Side-chain replacements in a minibinder against an HTH TetR-type domain protein

A helical phenylalanine near the C terminus of the target, an HTH TetR-type domain-containing protein, marked the site studied here, a largely nonpolar surface occupied by a 63-residue, two-helix minibinder. All structures and effects on binding were estimates from a structure prediction model, and none was measured.

Target sequence: MRNLETSSKKLHIIRTSIRLFTTYGFHTAGVDLIAKESEVQKATLYNYFRSKEGLIEMCIAFQKSLLKEEVLAIIYSSHYRTAIDKLKEIVVLHVNSNSLYHLLLKAFFEIKVAYPQAYRMAVEYRKWLLHEIFDLIFSLEIHALKPDAEMVLNLMDGLMFEFLGTNSLEHRDVAVEYFFKPICLT

Starting binder sequence: FFSKEATEVIKLLAEIAARQYEIIGQGREPTEDDRKFFKENREKARKLLEEIVKEYEEEEKRR

Co-folded model of the target and the binder:
Amino acid sequence: MRNLETSSKKLHIIRTSIRLFTTYGFHTAGVDLIAKESEVQKATLYNYFRSKEGLIEMCIAFQKSLLKEEVLAIIYSSHYRTAIDKLKEIVVLHVNSNSLYHLLLKAFFEIKVAYPQAYRMAVEYRKWLLHEIFDLIFSLEIHALKPDAEMVLNLMDGLMFEFLGTNSLEHRDVAVEYFFKPICLT
Amino acid sequence: FFSKEATEVIKLLAEIAARQYEIIGQGREPTEDDRKFFKENREKARKLLEEIVKEYEEEEKRR
């Protein structure tokens, strides 16, 4: 069997790095801090990831993979019966205080110049997500245009920012329910 | 997809988010102009949302 226990140490470093990059930003959280918080020597970290850039790329790939799996699970779920319910759940998935999306959003705004490959991975996720959102909207409205899907993405980002600091899932849920009511739709 | 009124609220929320991420990306503290921008745009978004909610509640009372 391919080793599913890919070093628990490697995964621990990835998870710790995601937390630190999300908390402090990609530029402020250095390799020394990450090694200390991961309880590993700096040499061990470099053996796994080669560089800070390699670590950042791995963190973004990890979050992107988990997010895509969750989005696809919503889209193909028999539990969410309508495209509106699926759209709501996609927004709910991304707007969370412990969101897998938080790191990618920071990457999109922070690292374009310093870590361009990692930046492109975050951009690729947003493009992929935009396409999936468009397909859902199109199933509801045959005249849907790309800007319609972009507006859902904008709602997602705006809500993330407004509700992130409160950790109030109730306020997030009320806002999501409200924006998908008929009075807010065409 | 979204109504005209909802679109305007969403655009305001997105502009607030973009300004906040710009500040973070520049590694700086918010200026007084930044704080004014946030206060004014959050207040505007809140007022528009309240108008939408009020219209919705009036429709519910009629039905």
């Amino acid at each position: 069997m391919r080793n599913l226990e890919t070093s628990s140490k490697k995964l621990h470093i990835i998870r710790t790095s995601i937390r630190l990059f999300t908390t402090y930003g990609f530029h402020t959280a250095g390799v020394d801090l990450i090694a200390k918080e991961s309880e590993v020597q700096k040499a061990t970290l470099y053996n796994y990831f080669r560089s800070k850039e390699g670590l950042i790329e791995m963190c973004i790939a990890f979050q992107k993979s988990l997010l895509k799996e969750e989005v696809l699970a919503i889209i193909y779920s028999s539990h969410y019966r309508t495209a509106i319910d699926k759209l709501k759940e996609i927004v709910v998935l991304h707007v969370n205080s412990n969101s897998l999306y938080h790191l990618l959003l920071k990457a999109f705004f922070e690292i374009k110049v310093a870590y361009p490959q990692a930046y492109r991975m975050a951009v690729e996720y947003r493009k992929w997500l935009l396409h999936e959102i468009f397909d859902l909207i199109f199933s509801l409205e045959i005249h849907a245009l790309k800007p319609d899907a972009e507006m859902v993405l904008n709602l997602m980002d705006g809500l993330m920012f407004e509700f992130l600091g409160t950790n109030s899932l109730e306020h997030r849920d009320v806002a999501v329910e409200y924006f998908f009511k008929p009075i807010c739709l065409t | 997809f979204f109504s005209k009124e909802a679109t305007e609220v969403i655009k305001l929320l997105a502009e607030i988010a973009a300004r906040q991420y710009e500040i973070i990306g520049q590694g700086r503290e918010p200026t007084e102009d930044d704080r004014k921008f946030f206060k004014e745009n959050r207040e505007k978004a809140r007022k528009l949302l309240e108008e939408i909610v009020k219209e919705y509640e009036e429709e519910e009372k009629r039905r």

Below, residues numbered up to 63 belong to the binder and higher numbers to the target. Each trial was built on, and compared with, the best design up to that point, called the parent sequence.

Trial 1. According to the model, leucine in place of Phe1, with tyrosines in place of Ser3 and Val9, left binding about the same. In the N-terminal loop, Leu1 lacked the phenylalanine's backbone hydrogen bonds and much of its packing, and Tyr3 lost the serine's hydrogen bonds to target Cys184. On the first helix, Tyr9 kept the contact with Phe179, reached Leu159 and hydrogen-bonded to His171. The pose shifted, and gains may have offset losses. The parent sequence was retained.

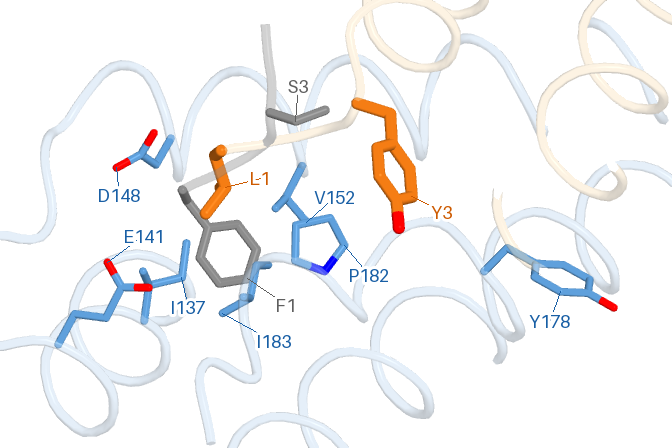
Leucine in place of Phe1 and tyrosine in place of Ser3 near target Asp148, Pro182 and Ile183, with old side chains gray, new ones orange and target residues blue. These views use one predicted model apiece and draw its polar contacts as dashes; the description keeps to bonds found in a majority of the models.

Trial 2. Introduced together, glutamates in place of Phe1 and Ala6 and phenylalanine in place of Tyr56 gave a much lower predicted affinity. No reliable pose emerged. Phe1 had lain among target Ile84, Ile137, Leu140 and Phe180, and Ala6 against Phe179 and Cys184, so both carboxylates probably faced unfavorable surroundings. The effect of altering Tyr56, beside Lys181, could not be separated.

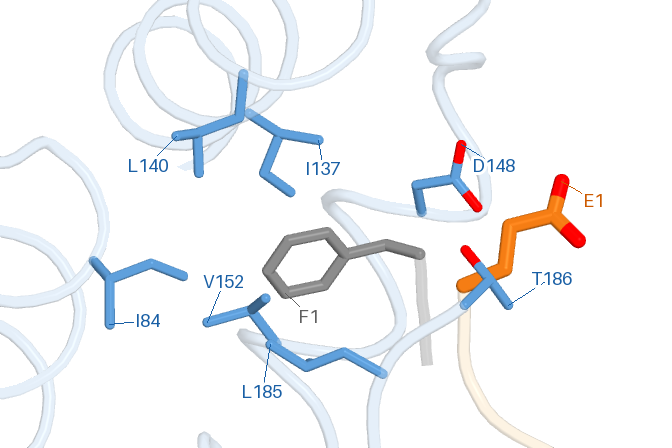
Glutamate in place of Phe1, laid onto the parent pose near target Ile84, Ile137 and Asp148.

Trial 3. The variant with aspartate in place of Tyr21 was predicted to bind less tightly than the parent sequence. The model could not place it with confidence. The tyrosine, on the first helix, had rested on target Phe109 and Phe161, aromatic rings that a short, charged side chain would presumably cover poorly.

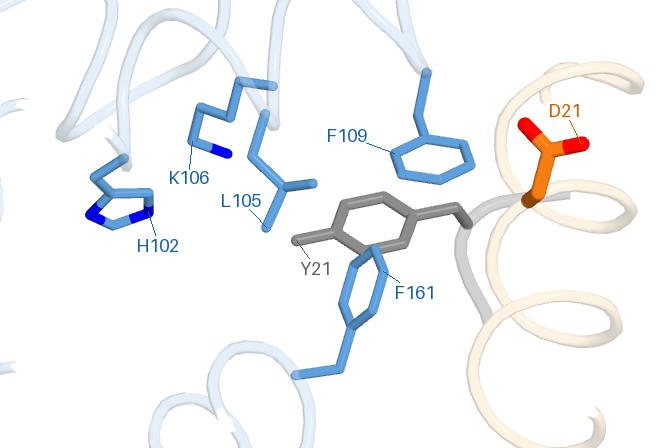
Aspartate in place of Tyr21, with target Leu105, Phe109 and Phe161.

Trial 4. Phenylalanine in place of Thr7, tryptophan in place of Val9 and methionine in place of Glu59 together appeared to impair modelled binding. Val9 had contacted target Phe179, whereas Thr7 and Glu59 had only grazed Met151 and Ile183, respectively. The new pose was uncertain, leaving the cause unclear. Bulk at position 9 was not a sufficient explanation, since tyrosine had been accommodated there in trial 1.

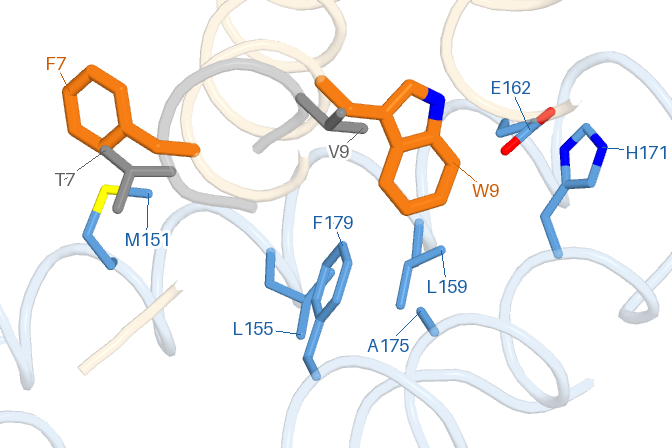
Tryptophan in place of Val9 and phenylalanine in place of Thr7, near target Met151, Leu155 and Phe179.

Trial 5. When isoleucine in place of Leu13 was assessed, computed binding was about as strong as before. This first-helix residue still lay over target Gly158 but no longer reached Leu159 or Glu162. Covering the glycine with an aliphatic group may have been sufficient. The replacement was not kept at this stage.

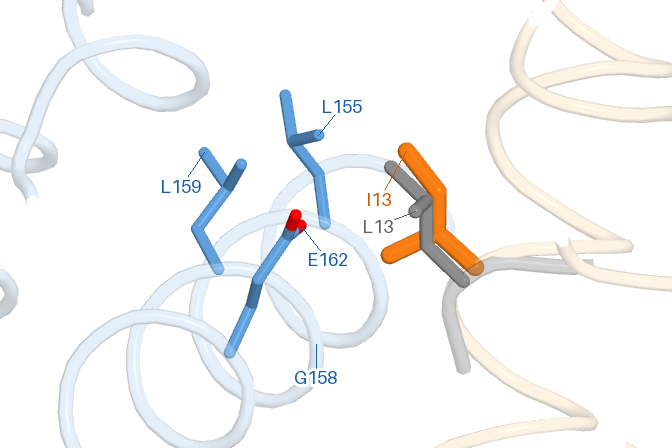
Isoleucine in place of Leu13, beside target Gly158, Leu159 and Glu162.

Trial 6. In the model, tyrosine in place of Phe2 greatly decreased binding. No dependable pose was found. The loop phenylalanine had been enclosed by target Met151, Val152, Phe179, Phe180 and Leu185. Because only a hydroxyl was added, this pocket probably lacked either room or a hydrogen-bonding partner for it.

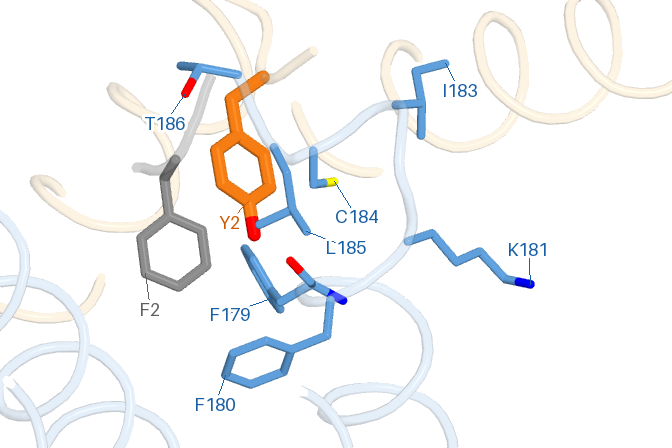
Tyrosine in place of Phe2, superposed on the parent pose near target Phe179, Phe180 and Leu185.

Trial 7. Combining glutamine in place of Phe1, methionine in place of Thr7 and leucine in place of Ala14 severely compromised the predicted affinity. The binder's position became uncertain. A polar amide may have suited the Phe1 pocket poorly, or leucine may have crowded target Asn154, against which Ala14 had sat. Thr7 had been only marginally in contact, and no individual effect was isolated.

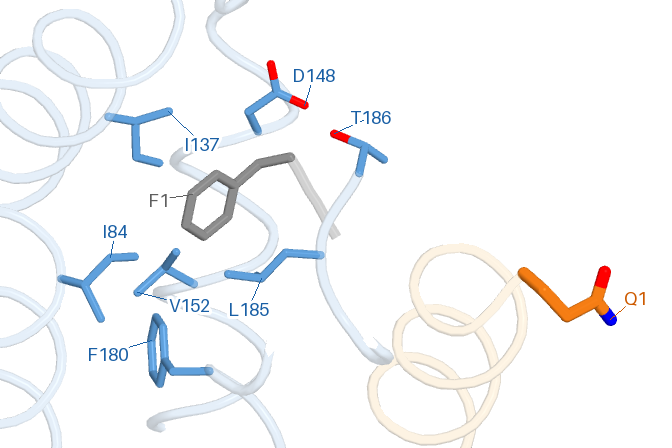
Glutamine in place of Phe1, overlaid on the parent pose near target Ile84, Ile137 and Phe180.

Trial 8. A variant carrying glutamate in place of Phe2, histidine in place of Leu13 and leucine in place of Ala14 was expected to bind far less tightly. It yielded no trustworthy pose. Burying a charge in the Phe2 pocket was a plausible cause, although a polar ring over target Gly158 and extra bulk against Asn154 could also have contributed.

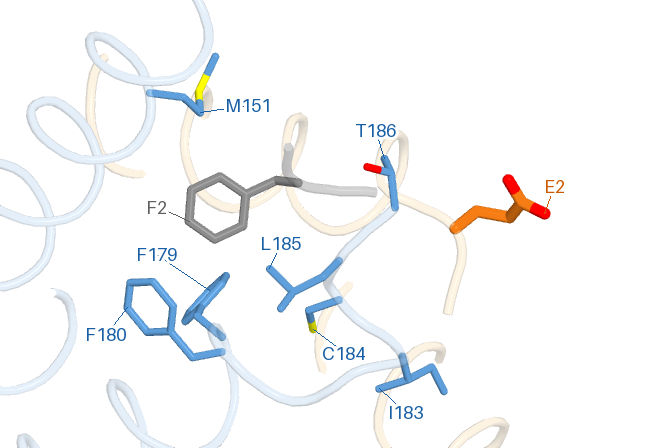
Glutamate in place of Phe2, set on the parent pose near target Met151, Phe179 and Phe180.

Trial 9. Phenylalanine in place of Leu49 appeared to improve predicted binding greatly. The leucine, on the second helix, had made no consistent contact, whereas the ring reached target His171, Val174 and Phe179. Binder Glu55 also met Ile183. The larger side chain probably filled a gap between the second helix and the target. This variant became the parent sequence.

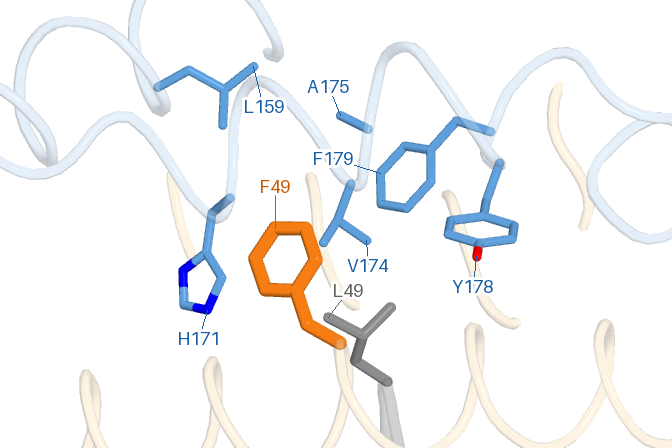
Phenylalanine in place of Leu49, with target His171, Val174 and Phe179.

Trial 10. With phenylalanine in place of Ile10, binding was computed to be far weaker than for the new parent sequence. The pose could not be established. Ile10, on the first helix, had fitted among target Met151, Asn154, Leu155 and Phe179, a space that was likely too confined for a rigid ring.

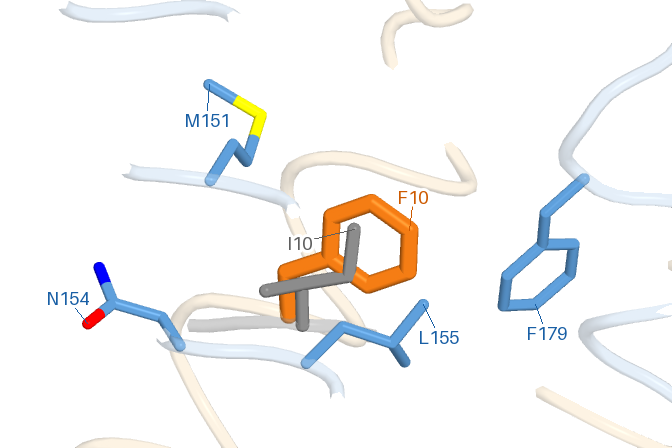
Phenylalanine in place of Ile10, among target Met151, Asn154, Leu155 and Phe179.

Trial 11. According to the model, isoleucine in place of Ser3, tyrosine in place of Ile10 and methionine in place of Ile52 sharply decreased binding. The arrangement of the complex was unresolved. The result was consistent with a poor fit for aromatics at position 10, but the serine hydroxyl beside target Cys184 had also been removed, and the side chain at position 52, then touching Phe179, had been reshaped.

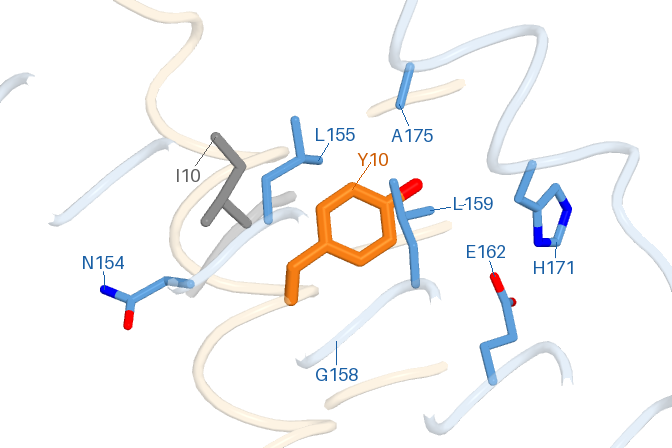
Tyrosine in place of Ile10, near target Asn154, Leu155 and Gly158.

Trial 12. Introduced together, lysine in place of Ala17, alanine in place of Arg46 and tryptophan in place of Phe49 gave a far lower predicted affinity. Lys17 kept the contact with target Phe161 and added a salt bridge to Asp157 and a hydrogen bond to Asn154, but approached positively charged Arg126. Trp49 additionally reached Leu159 and Ala175, while position 46 lost its slight contact with His171. The pose shifted, and binder Phe1 lost backbone hydrogen bonds to Asp148 and Thr186. Repulsion and a disturbed loop may have outweighed the added contacts.

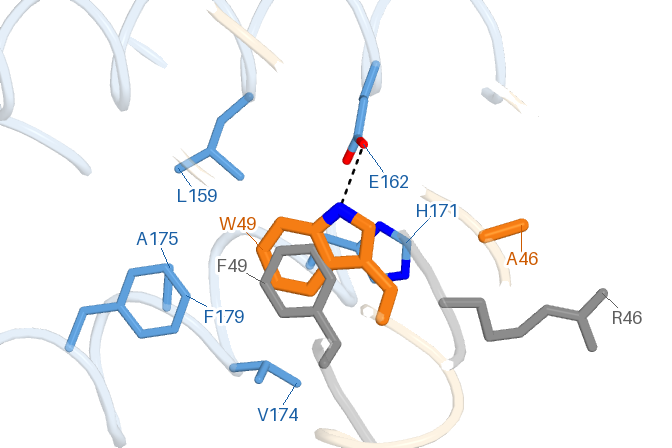
Tryptophan in place of Phe49 and alanine in place of Arg46, near target Leu159, His171 and Phe179.

Trial 13. The variant with leucine in place of Lys11, isoleucine in place of Leu13 and tyrosine in place of Ala18 was predicted to bind more tightly than the parent sequence. Leu11 settled against target Met151, which the lysine had only brushed, and Ile13 preserved contact with Gly158 and Leu159. Where Ala18 had made no stable contact, tyrosine leaned on Phe109 and hydrogen-bonded to Asn154 and Asp157, suiting a patch both aromatic and polar. Binder Phe49 moved away from His171 and Val174 to lie by Leu159, Glu162, Phe163, Ala175 and Phe179. Given the neutral result of trial 5, Leu11 and Tyr18 were the likelier contributors, though neither was tested alone. All three replacements were carried forward.

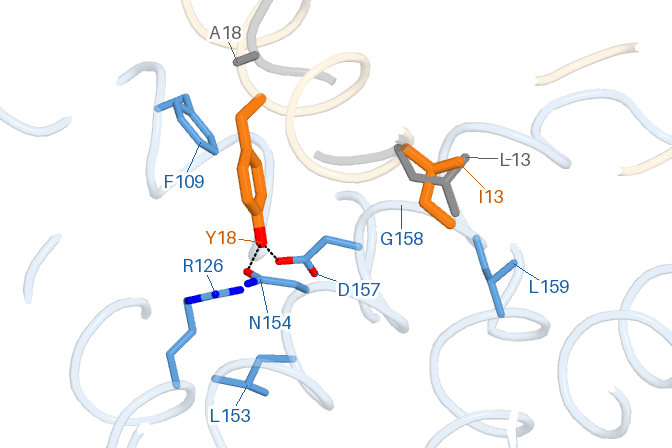
Isoleucine in place of Leu13 and tyrosine in place of Ala18, with target Phe109, Asn154, Asp157 and Gly158.

Trial 14. Serine in place of Ala6, asparagine in place of Ala17 and histidine in place of Phe49 appeared to impair modelled binding severely. No credible pose was obtained. The alanines had touched target Cys184 and Phe161, respectively, and Phe49 had occupied a mostly nonpolar hollow. Each replacement added polarity at a packing surface, which may explain their combined effect.

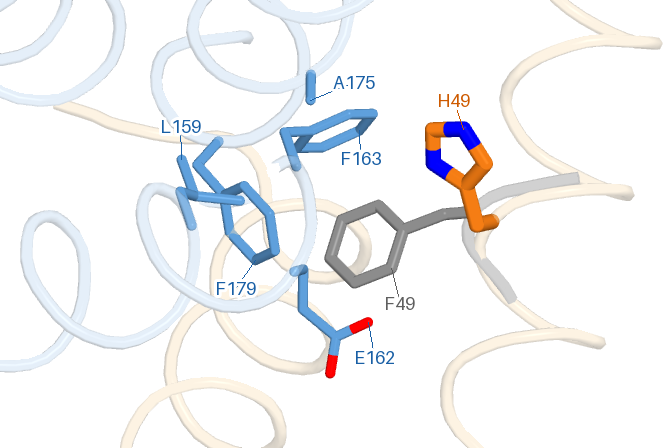
Histidine in place of Phe49, laid onto the parent pose near target Leu159, Phe163 and Phe179.

Trial 15. For glutamate in place of Ala45, serine in place of Ile52 and leucine in place of Val53, all on the second helix, computed binding was much weaker. Glu45 brought a negative charge close to target Glu162, which the alanine had scarcely reached. Ser52 still touched Tyr178 but offered less nonpolar surface, and position 53 exchanged His171 for Val174. Binder Ile13, Ile16 and Phe49 also lost contacts, although others formed. Repulsion and poorer packing were both possible causes.

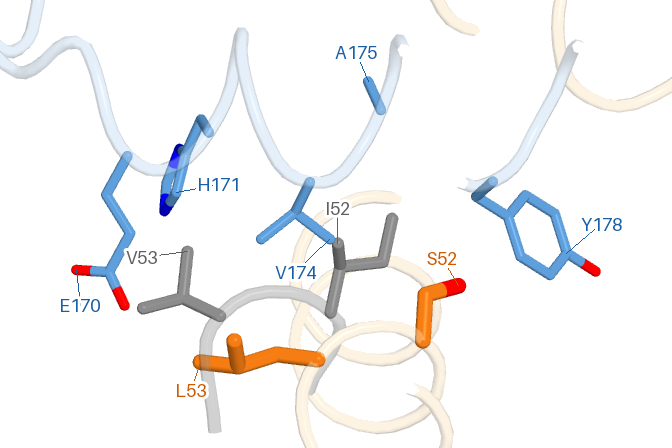
Serine in place of Ile52 and leucine in place of Val53, near target His171, Val174 and Tyr178.

Trial 16. In the model, isoleucine in place of Phe2, arginine in place of Gly25 and glutamate in place of Val53 greatly decreased binding. The pose was again unreliable. Isoleucine may have filled the Phe2 pocket poorly despite being nonpolar. However, charges had also been placed where Gly25 skimmed target Phe109 and Glu110 and where Val53 met His171.

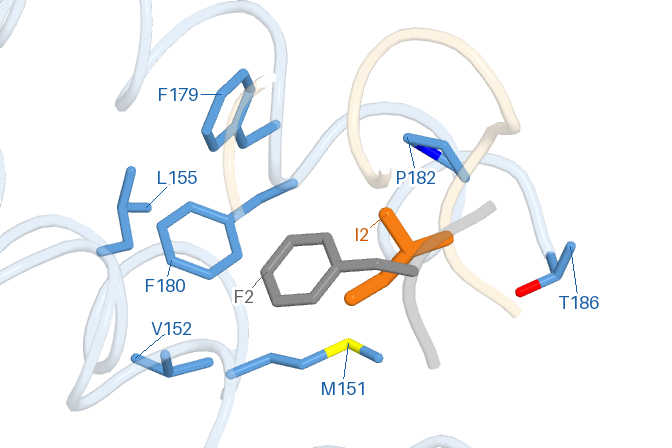
Isoleucine in place of Phe2, near target Met151, Val152, Phe179 and Phe180.

The best design overall came from trial 13. It carried Leu11, Ile13, Tyr18 and Phe49, had a confidently modelled interface, and was predicted to bind far better than the starting binder.

Final binder sequence: FFSKEATEVILLIAEIAYRQYEIIGQGREPTEDDRKFFKENREKARKLFEEIVKEYEEEEKRR

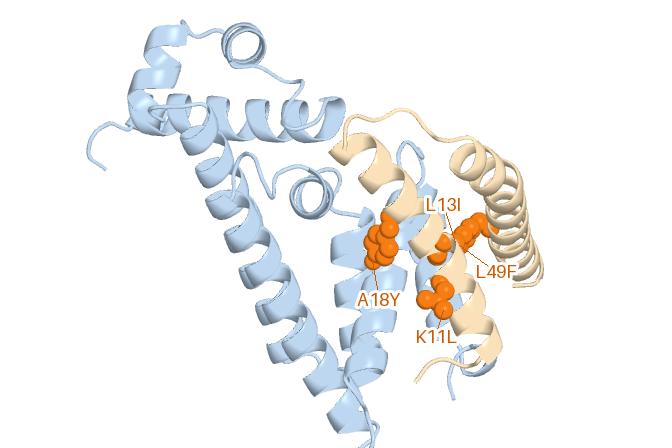
The final complex, with the target pale blue, the binder pale orange and side chains that differ from the start shown as orange spheres.

For this target, the predictions favored an N-terminal loop with nonpolar residues at positions 1 and 2, particularly phenylalanine at 2, and with Phe1 and Ser3 hydrogen-bonding to the target's Asp148, Thr186 and Cys184. On the first helix they favored isoleucine at 10, leucine or isoleucine at 13 and tyrosine at 21. Tyrosine at 18, beside target Asn154 and Asp157, and leucine at 11, against Met151, were favored as part of a combination. On the second helix, phenylalanine at 49, reaching target Phe179, gave the clearest gain.

The predictions disfavored a ring hydroxyl at position 2, an aromatic at 10 and aspartate at 21. With less certainty, because the replacements came in groups, they argued against polar residues at 1 and 49, replacing the small alanines at 6, 14 and 17, and placing like charges near target Arg126 or Glu162.